User: The target is an enoyl-CoA hydratase/isomerase family protein from Pseudomonadota.

Target sequence: MASGIIVERAGDIATVTLSNPGKLNALDRAMWEGLGATMRALSADETLRCVVLRGAGDGAFAAGADIAEFATERADIDQAARYGALIHDAMQSVARCRHPVIAMIKGACVGGGLEIAAMCDLRICGESSLHRRLQCLISHSGGGWRWLMRHR

Starting minibinder: EDFVEVYYKLMDAYGDKDPKKMKKTGKKLLKEVKKFYKKYEKKFNDEEKEALKDMMELAKELEDASDEEAEEDTIMVMHQGFEVAEIYAEFQHQ

Structure prediction before any mutation:
């Protein structure tokens, strides 16, 4: 099953879909790179009015980084630093996108996935008790989701 | 079973919406994190200790959860587990 970043355009709205089937859309290295490149390209596209960011399917927005890669992509200090820089670059590309970015959140949104959602300008969630708990986490995650988890 | 393998089993249980599997996997995860904490306790900084203690508390809450509570508690464990996975990766170089 292939992971990836899917970009679709309808008029002046671009939709960016995080897809990693079977892993709750956790982002592998290629997905972090693809997200960064995609958001920068969409930011530069002056014909757009907004960008919608979502996870594939109904089970997750994103479950963070694909931790199965940590043994190979974070095997030494230099690799770990480059991997961290890659994630940071992707986060900055979302935050600095010139168009409004709207996160459409269904299901799991944790770890680095929660950070991606926090970098968006607006977040739309469902009304289930699960989504209310996620909305609480997102509402208090400005500047650090770890801070929210530890202080509640 | 190592931490990553158990973590992915928890993600699978969440995807399957199987509260008994979530709770059972939470128990396994608690055991694994306790073992890791004991092995490297002297080497963790204060932030790492706090993150690991938070993880053990959340995993215990999941183990003790009702079927109705298990899904939300699993979300909390998965969320904290990302930070814990980073700590595991750092200590694989020890």
């Amino acid at each position: 099953m292939a992971s990836g970043i899917i970009v679709e355009r309808a008029g002046d709205i671009a939709t960016v879909t995080l897809s990693n089937p079977g892993k709750l859309n956790a982002l592998d290295r290629a997905m972090w790179e693809g997200l960064g490149a995609t958001m920068r390209a969409l930011s530069a596209d002056e014909t757009l009015r907004c960008v919608v960011l979502r996870g594939a399917g109904d089970g997750a927005f994103a479950a963070g980084a694909d931790i199965a890669e940590f043994a190979t992509e974070r095997a030494d200090i230099d690799q770990a630093a480059r991997y961290g820089a890659l994630i940071h670059d992707a986060m900055q590309s979302v935050a600095r996108c010139r168009h409004p970015v709207i996160a459409m959140i269904k299901g799991a949104c944790v770890g680095g996935g929660l950070e991606i959602a926090a970098m968006c300008d607006l977040r739309i969630c469902g009304e289930s008790s699960l989504h209310r708990r996620l909305q609480c986490l997102i509402s208090h995650s400005g500047g650090g989701w770890r801070w929210l988890m530890r202080h509640r | 079973e190592d931490f990553v393998e158990v973590y992915y089993k928890l993600m699978d249980a969440y995807g399957d919406k199987d509260p008994k599997k979530m709770k059972k996997t939470g128990k396994k995860l608690l055991k694994e994190v306790k073992k890791f904490y004991k092995k490297y306790e002297k080497k963790f900084n204060d932030e790492e200790k706090e993150a690991l203690k938070d993880m053990m508390e959340l995993a215990k809450e999941l183990e003790d959860a009702s079927d109705e509570e298990a899904e939300e508690d699993t979300i909390m464990v998965m969320h904290q587990g990302f930070e814990v996975a980073e700590i595991y990766a750092e200590f694989q170089h020890q």

All structures and binding outcomes here are computed predictions, untested by experiment.

The first step is Y8H + A85D. What happens?

Advisor: Binder Tyr8, in helix 1, lies against target Lys23, Ile67 and Ala68, and hydrogen-bonds to Asp66 and the backbone of Ile67 and Ala68. Binder Ala85, in helix 4, touches target Ile67 and Phe70. The variant is expected to be a weaker binder, so the starting design remains the template. No reliable complex emerges. A charge beside hydrophobic residues may be costly, but either swap could be responsible.

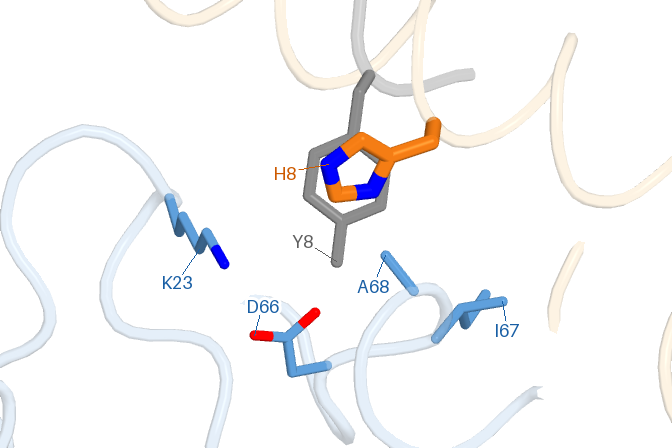
Y8H beside target Lys23, Asp66, Ile67 and Ala68, with the old side chain gray, the new one orange and target residues blue. Here and below, any dashes link polar atoms that lie close in one sampled model; the text follows the consensus of the predictions, so the two can differ.

User: What about E47R + E50H?

Advisor: Neither helix 3 glutamate has a steady target contact here. Expected binding is about the same, and the template stays. The replacements find no lasting partners either, which probably explains the tolerance, although binder His93 loses target Asp76.

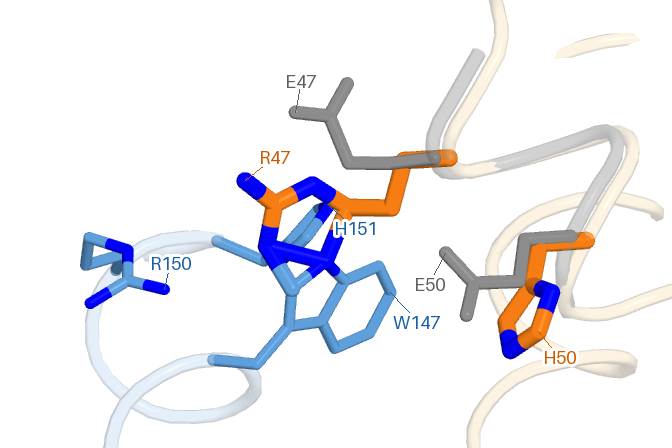
E47R + E50H with target Trp147, Arg150 and His151.

User: How does H79V fare?

Advisor: Binder His79, in helix 4, rests on target Val110 and Leu114 and hydrogen-bonds to the Gly111 backbone. Valine is expected to give a weaker binder and is dropped. The variant cannot be placed with confidence, plausibly because valine lacks histidine's reach and hydrogen-bonding ring.

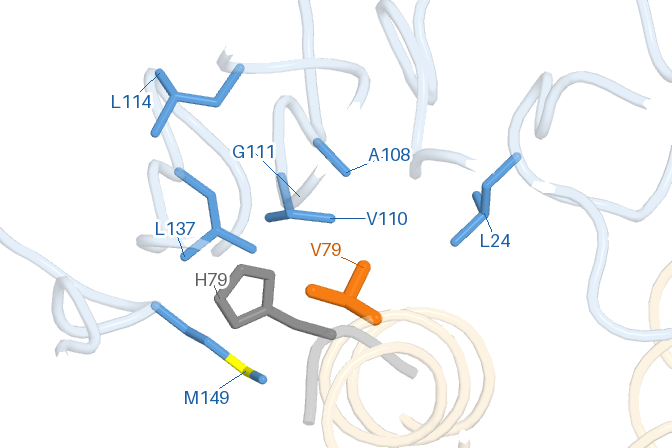
H79V near target Val110, Gly111 and Leu114.

User: And D12L + E72Q?

Advisor: Binder Asp12, in helix 1, only grazes target Gly22. Binder Glu72, in helix 4, hydrogen-bonds to target Ser129 and forms a salt bridge with Arg133. A weaker binder is expected, so neither swap is kept. The new contacts are uncertain. Neutral glutamine cannot make the salt bridge, a possible cause, though the swaps are not separated.

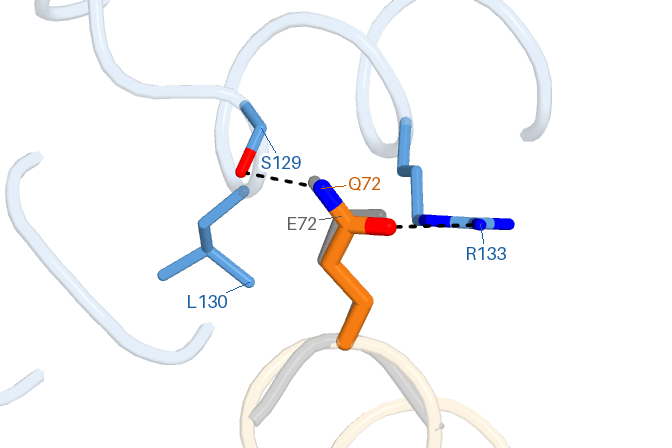
E72Q with target Ser129, Leu130 and Arg133.

User: What does Y8Q do?

Advisor: It replaces the binder tyrosine that contacts target Lys23, Asp66, Ile67 and Ala68. This design is expected to be a much stronger binder and becomes the template. Gln8 hydrogen-bonds to the backbone of target Gly22. Binder Phe3 now reaches target Ile67, and binder Phe82 reaches target Ala63 and Gly64, while some contacts lapse, including binder His79 with target Leu114. A slimmer, flexible side chain may let the helices settle differently. Removing tyrosine need not be enough, since histidine's effect is obscured by A85D.

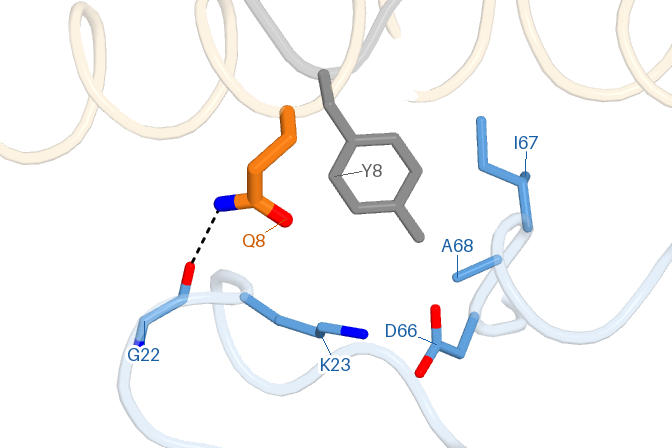
Y8Q among target Gly22, Lys23, Asp66, Ile67 and Ala68.

User: Next is Y14L + L58Q.

Advisor: Binder Tyr14, in helix 1, sits against target Leu24 and Ala108 and hydrogen-bonds to the latter's backbone. Binder Leu58, in helix 3, brushes target Arg152. The pair is expected to make a far weaker binder and is discarded. There is no dependable bound arrangement. Leucine cannot supply tyrosine's hydrogen bond, and glutamine might disturb the binder's own packing, so both are suspects.

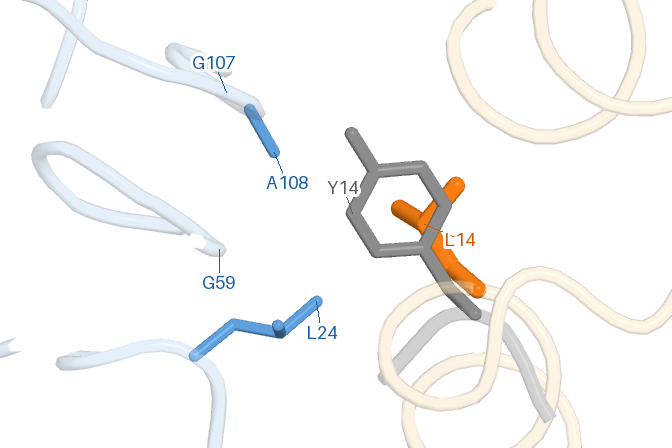
Y14L beside target Leu24 and Ala108.

User: What comes of M76E?

Advisor: Binder Met76, in helix 4, touches target Met149 and Arg152 in this template. Predicted binding hardly changes, so methionine stays. Glu76 forms a salt bridge with target Arg133, apparently an even trade for the lost packing.

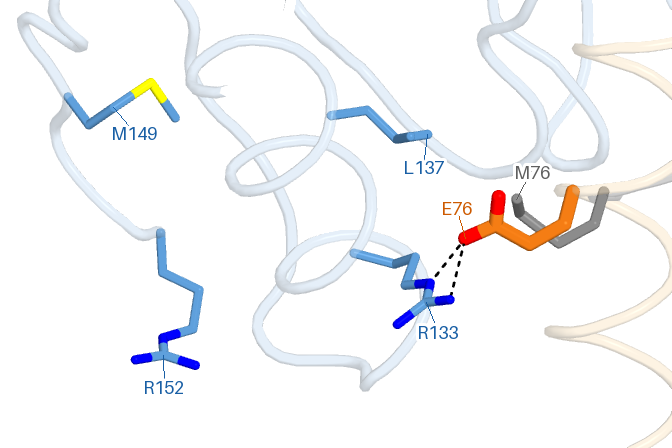
M76E with target Arg133, Met149 and Arg152.

User: And Q80P + E86L?

Advisor: Both sit in binder helix 4. Gln80 skims target Met149, while Glu86 lies against target Phe70 and forms a salt bridge with Arg74. The expectation is a much weaker binder, leaving the template unchanged. Its placement is unresolved. Proline tends to break helices and leucine cannot pair with a charge, so either could contribute.

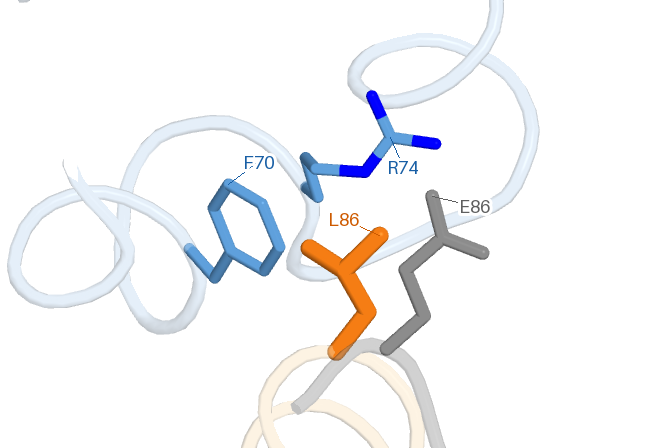
E86L near target Phe70 and Arg74, with the variant laid onto the earlier design's pose.

User: How about G15S + I75V?

Advisor: Binder Gly15, in helix 1, just reaches target Leu24, and binder Ile75, in helix 4, contacts target Ala108, Val110 and Leu130. The variant is expected to bind about equally well and is not adopted. Ser15 remains marginal, and Val75 retains only target Leu130. The site seems to tolerate a smaller hydrophobic residue, at least in this combination.

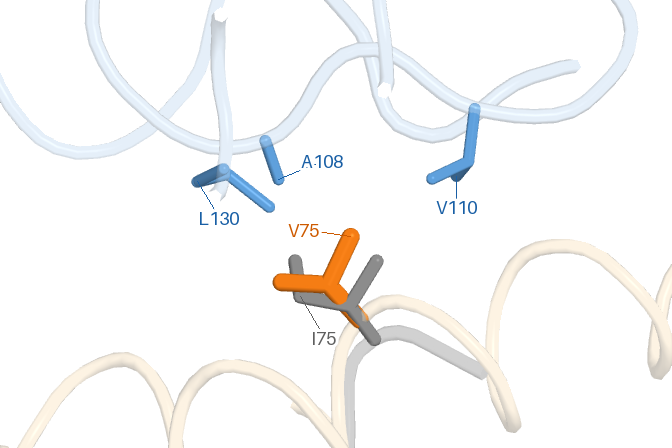
I75V beside target Ala108, Val110 and Leu130.

User: What happens with D73Y + M76E?

Advisor: In binder helix 4, Asp73 has no consistent target partner, and Met76 touches target Met149 and Arg152. Together the swaps are expected to give a stronger binder, and both enter the template. Glu76 again pairs with target Arg133, while Tyr73 makes no steady contact. Since M76E alone changes little, D73Y appears to matter, by itself or with Glu76, but the contacts do not explain how.

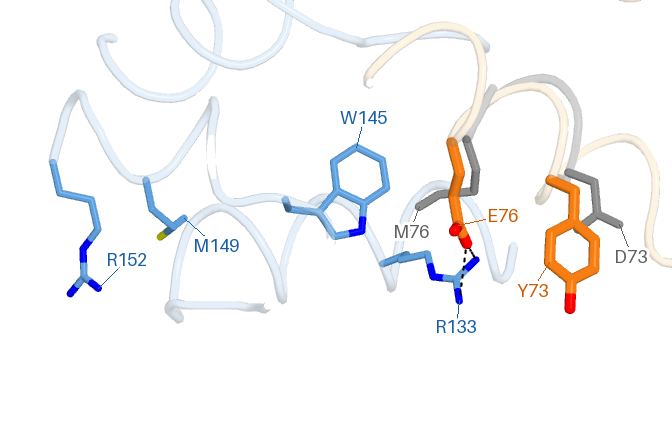
D73Y + M76E with target Arg133, Trp145, Met149 and Arg152.

User: Next is I75L + F82Q.

Advisor: Binder Ile75 now touches target Ala108 and Leu130. Binder Phe82, also in helix 4, covers target Ala63, Gly64, Ala65 and Gly111. The result is expected to be a far stronger binder and takes over as the template. Leu75 meets target Ala108 and Val110, and binder Met78 also gains Val110. Gln82 hydrogen-bonds to the backbone of target Ala63 and Ala65 while still touching both glycines. These small loop residues probably leave backbone groups accessible to an amide, though leucine's fit may share the credit.

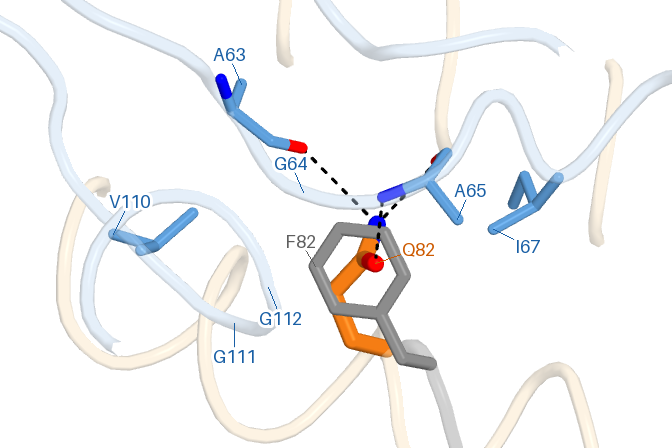
F82Q among target Ala63, Gly64, Ala65 and Gly111.

User: What about E61D + H79L?

Advisor: Binder Glu61, in helix 3, has no stable target contact. Binder His79 touches target Val110 and Trp145 and still bonds to the Gly111 backbone. This variant is expected to be a weaker binder and is set aside. Asp61 gains nothing, and Leu79 keeps only Val110. Binder Met78 and Gln82 lose target Val110 and Gly111, respectively. Together with H79V, this suggests that hydrophobic bulk cannot replace histidine's polar ring.

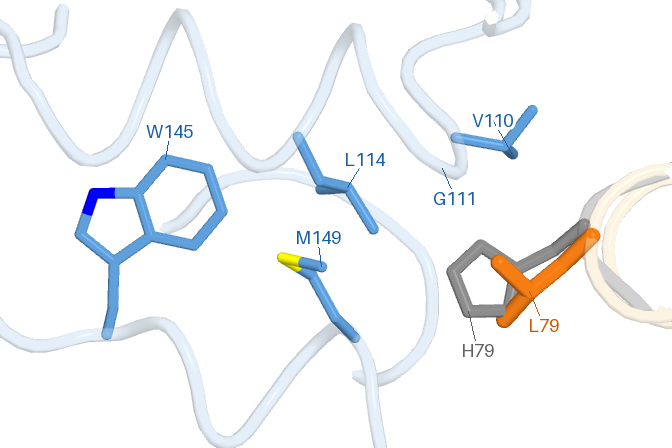
H79L near target Val110, Gly111 and Trp145.

User: How does E50N + Q82G fare?

Advisor: In this template, binder Glu50 forms a salt bridge with target Arg146, and binder Gln82 bonds to the backbone of target Ala63 and Ala65. A weaker binder is expected, so the template holds. Asn50 has no steady partner, and Gly82 only brushes target Ile67 and Phe70. Either loss of polar contacts could matter, and glycine may also loosen the helix.

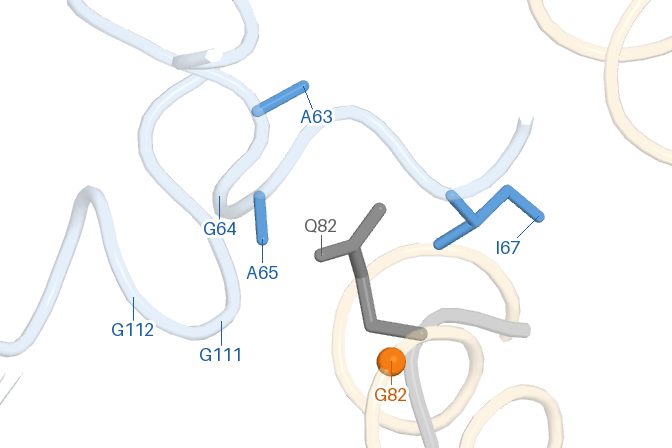
Q82G with target Ala63, Gly64, Ala65 and Ile67.

User: And Y7N + M78Q?

Advisor: Binder Tyr7, in helix 1, leans on target Ile67, and binder Met78, in helix 4, on target Leu24 and Val110. These swaps are expected to yield a weaker binder and are not retained. The binder shifts, with Asn7 still touching Ile67 and Gln78 only skimming target Leu24, Ala108 and Val110. Amides probably suit these hydrophobic surfaces less well, though neither swap is isolated.

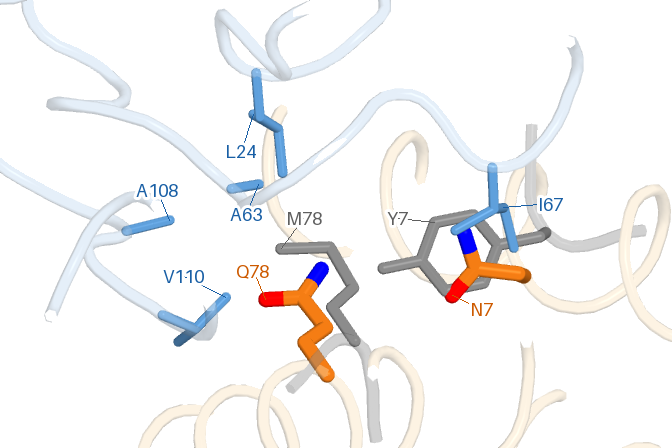
Y7N + M78Q beside target Leu24, Ile67, Ala108 and Val110.

User: What does A70V + E76M do?

Advisor: In binder helix 4, Ala70 lacks a regular target contact, while Glu76 now forms salt bridges with target Arg133 and Arg152. Expected binding is essentially unchanged, as is the template. Val70 finds no partner, and Met76 rests against target Met149. Packing and charge pairing again seem interchangeable at position 76.

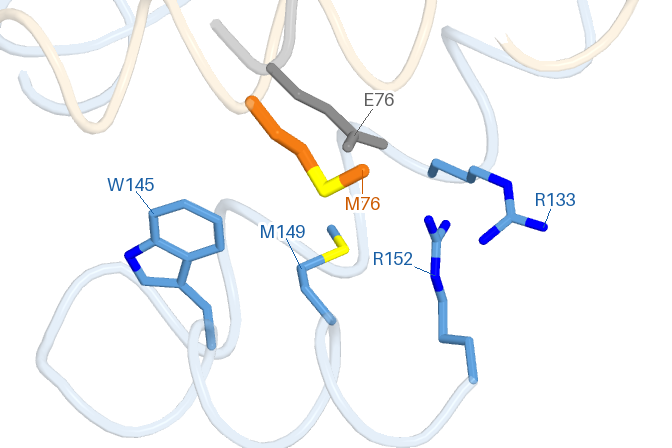
E76M with target Arg133, Met149 and Arg152.

User: How about E61M?

Advisor: Binder Glu61, in helix 3, makes no persistent target contact. The variant is expected to be a comparable binder and is not taken forward. Methionine does not engage the target either, which likely explains the indifference.

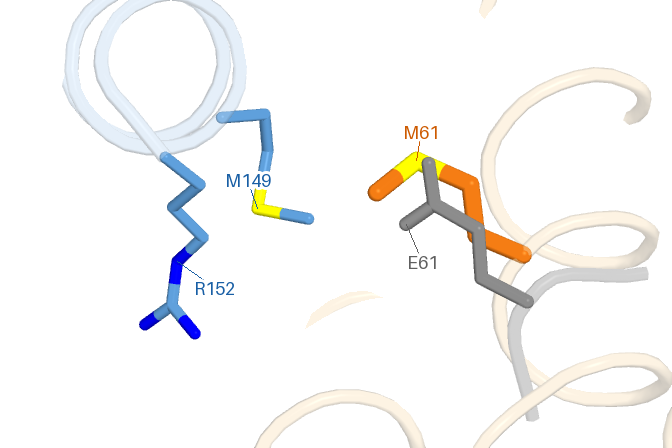
E61M with target Met149 and Arg152.

User: Which design is best overall, and what does this target want?

Advisor: The best carries Y8Q + D73Y + I75L + M76E + F82Q. It has a confidently predicted interface and is expected to be a far stronger binder than the starting design.

Final sequence: EDFVEVYQKLMDAYGDKDPKKMKKTGKKLLKEVKKFYKKYEKKFNDEEKEALKDMMELAKELEDASDEEAEEYTLEVMHQGQEVAEIYAEFQHQ

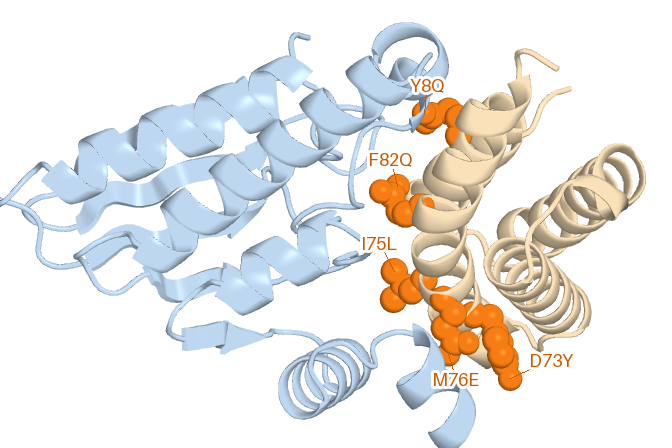
The whole final complex, with the target pale blue, the binder pale orange and side chains that differ from the start as orange spheres.

The predictions favor an interface carried by binder helices 1 and 4, with polar side chains reaching the backbone of the target's loops. Binder Gln8 bonds to target Gly22, Tyr14 to target Ala108, His79 to target Gly111, and Gln82 to target Ala63 and Ala65.

Around those bonds, they favor hydrophobic packing: binder Met11, Leu75 and Met78 against the target patch of Leu24, Ala108 and Val110, and binder Phe3, Tyr7, Ala85 and Ala89 against the target patch of Ile67 and Phe70. Binder glutamates at 50, 72 and 86 face target Arg146, Arg133 and Arg74, respectively. Position 76 accepts glutamate or methionine, and Tyr73 appears helpful for unclear reasons.

They argue against valine or leucine at binder position 79. More tentatively, because the evidence comes from paired swaps, they discourage proline or glycine within helix 4, aspartate at 85, amides at 7 and 78, leucine at 14, and removing the acids at 72 and 86.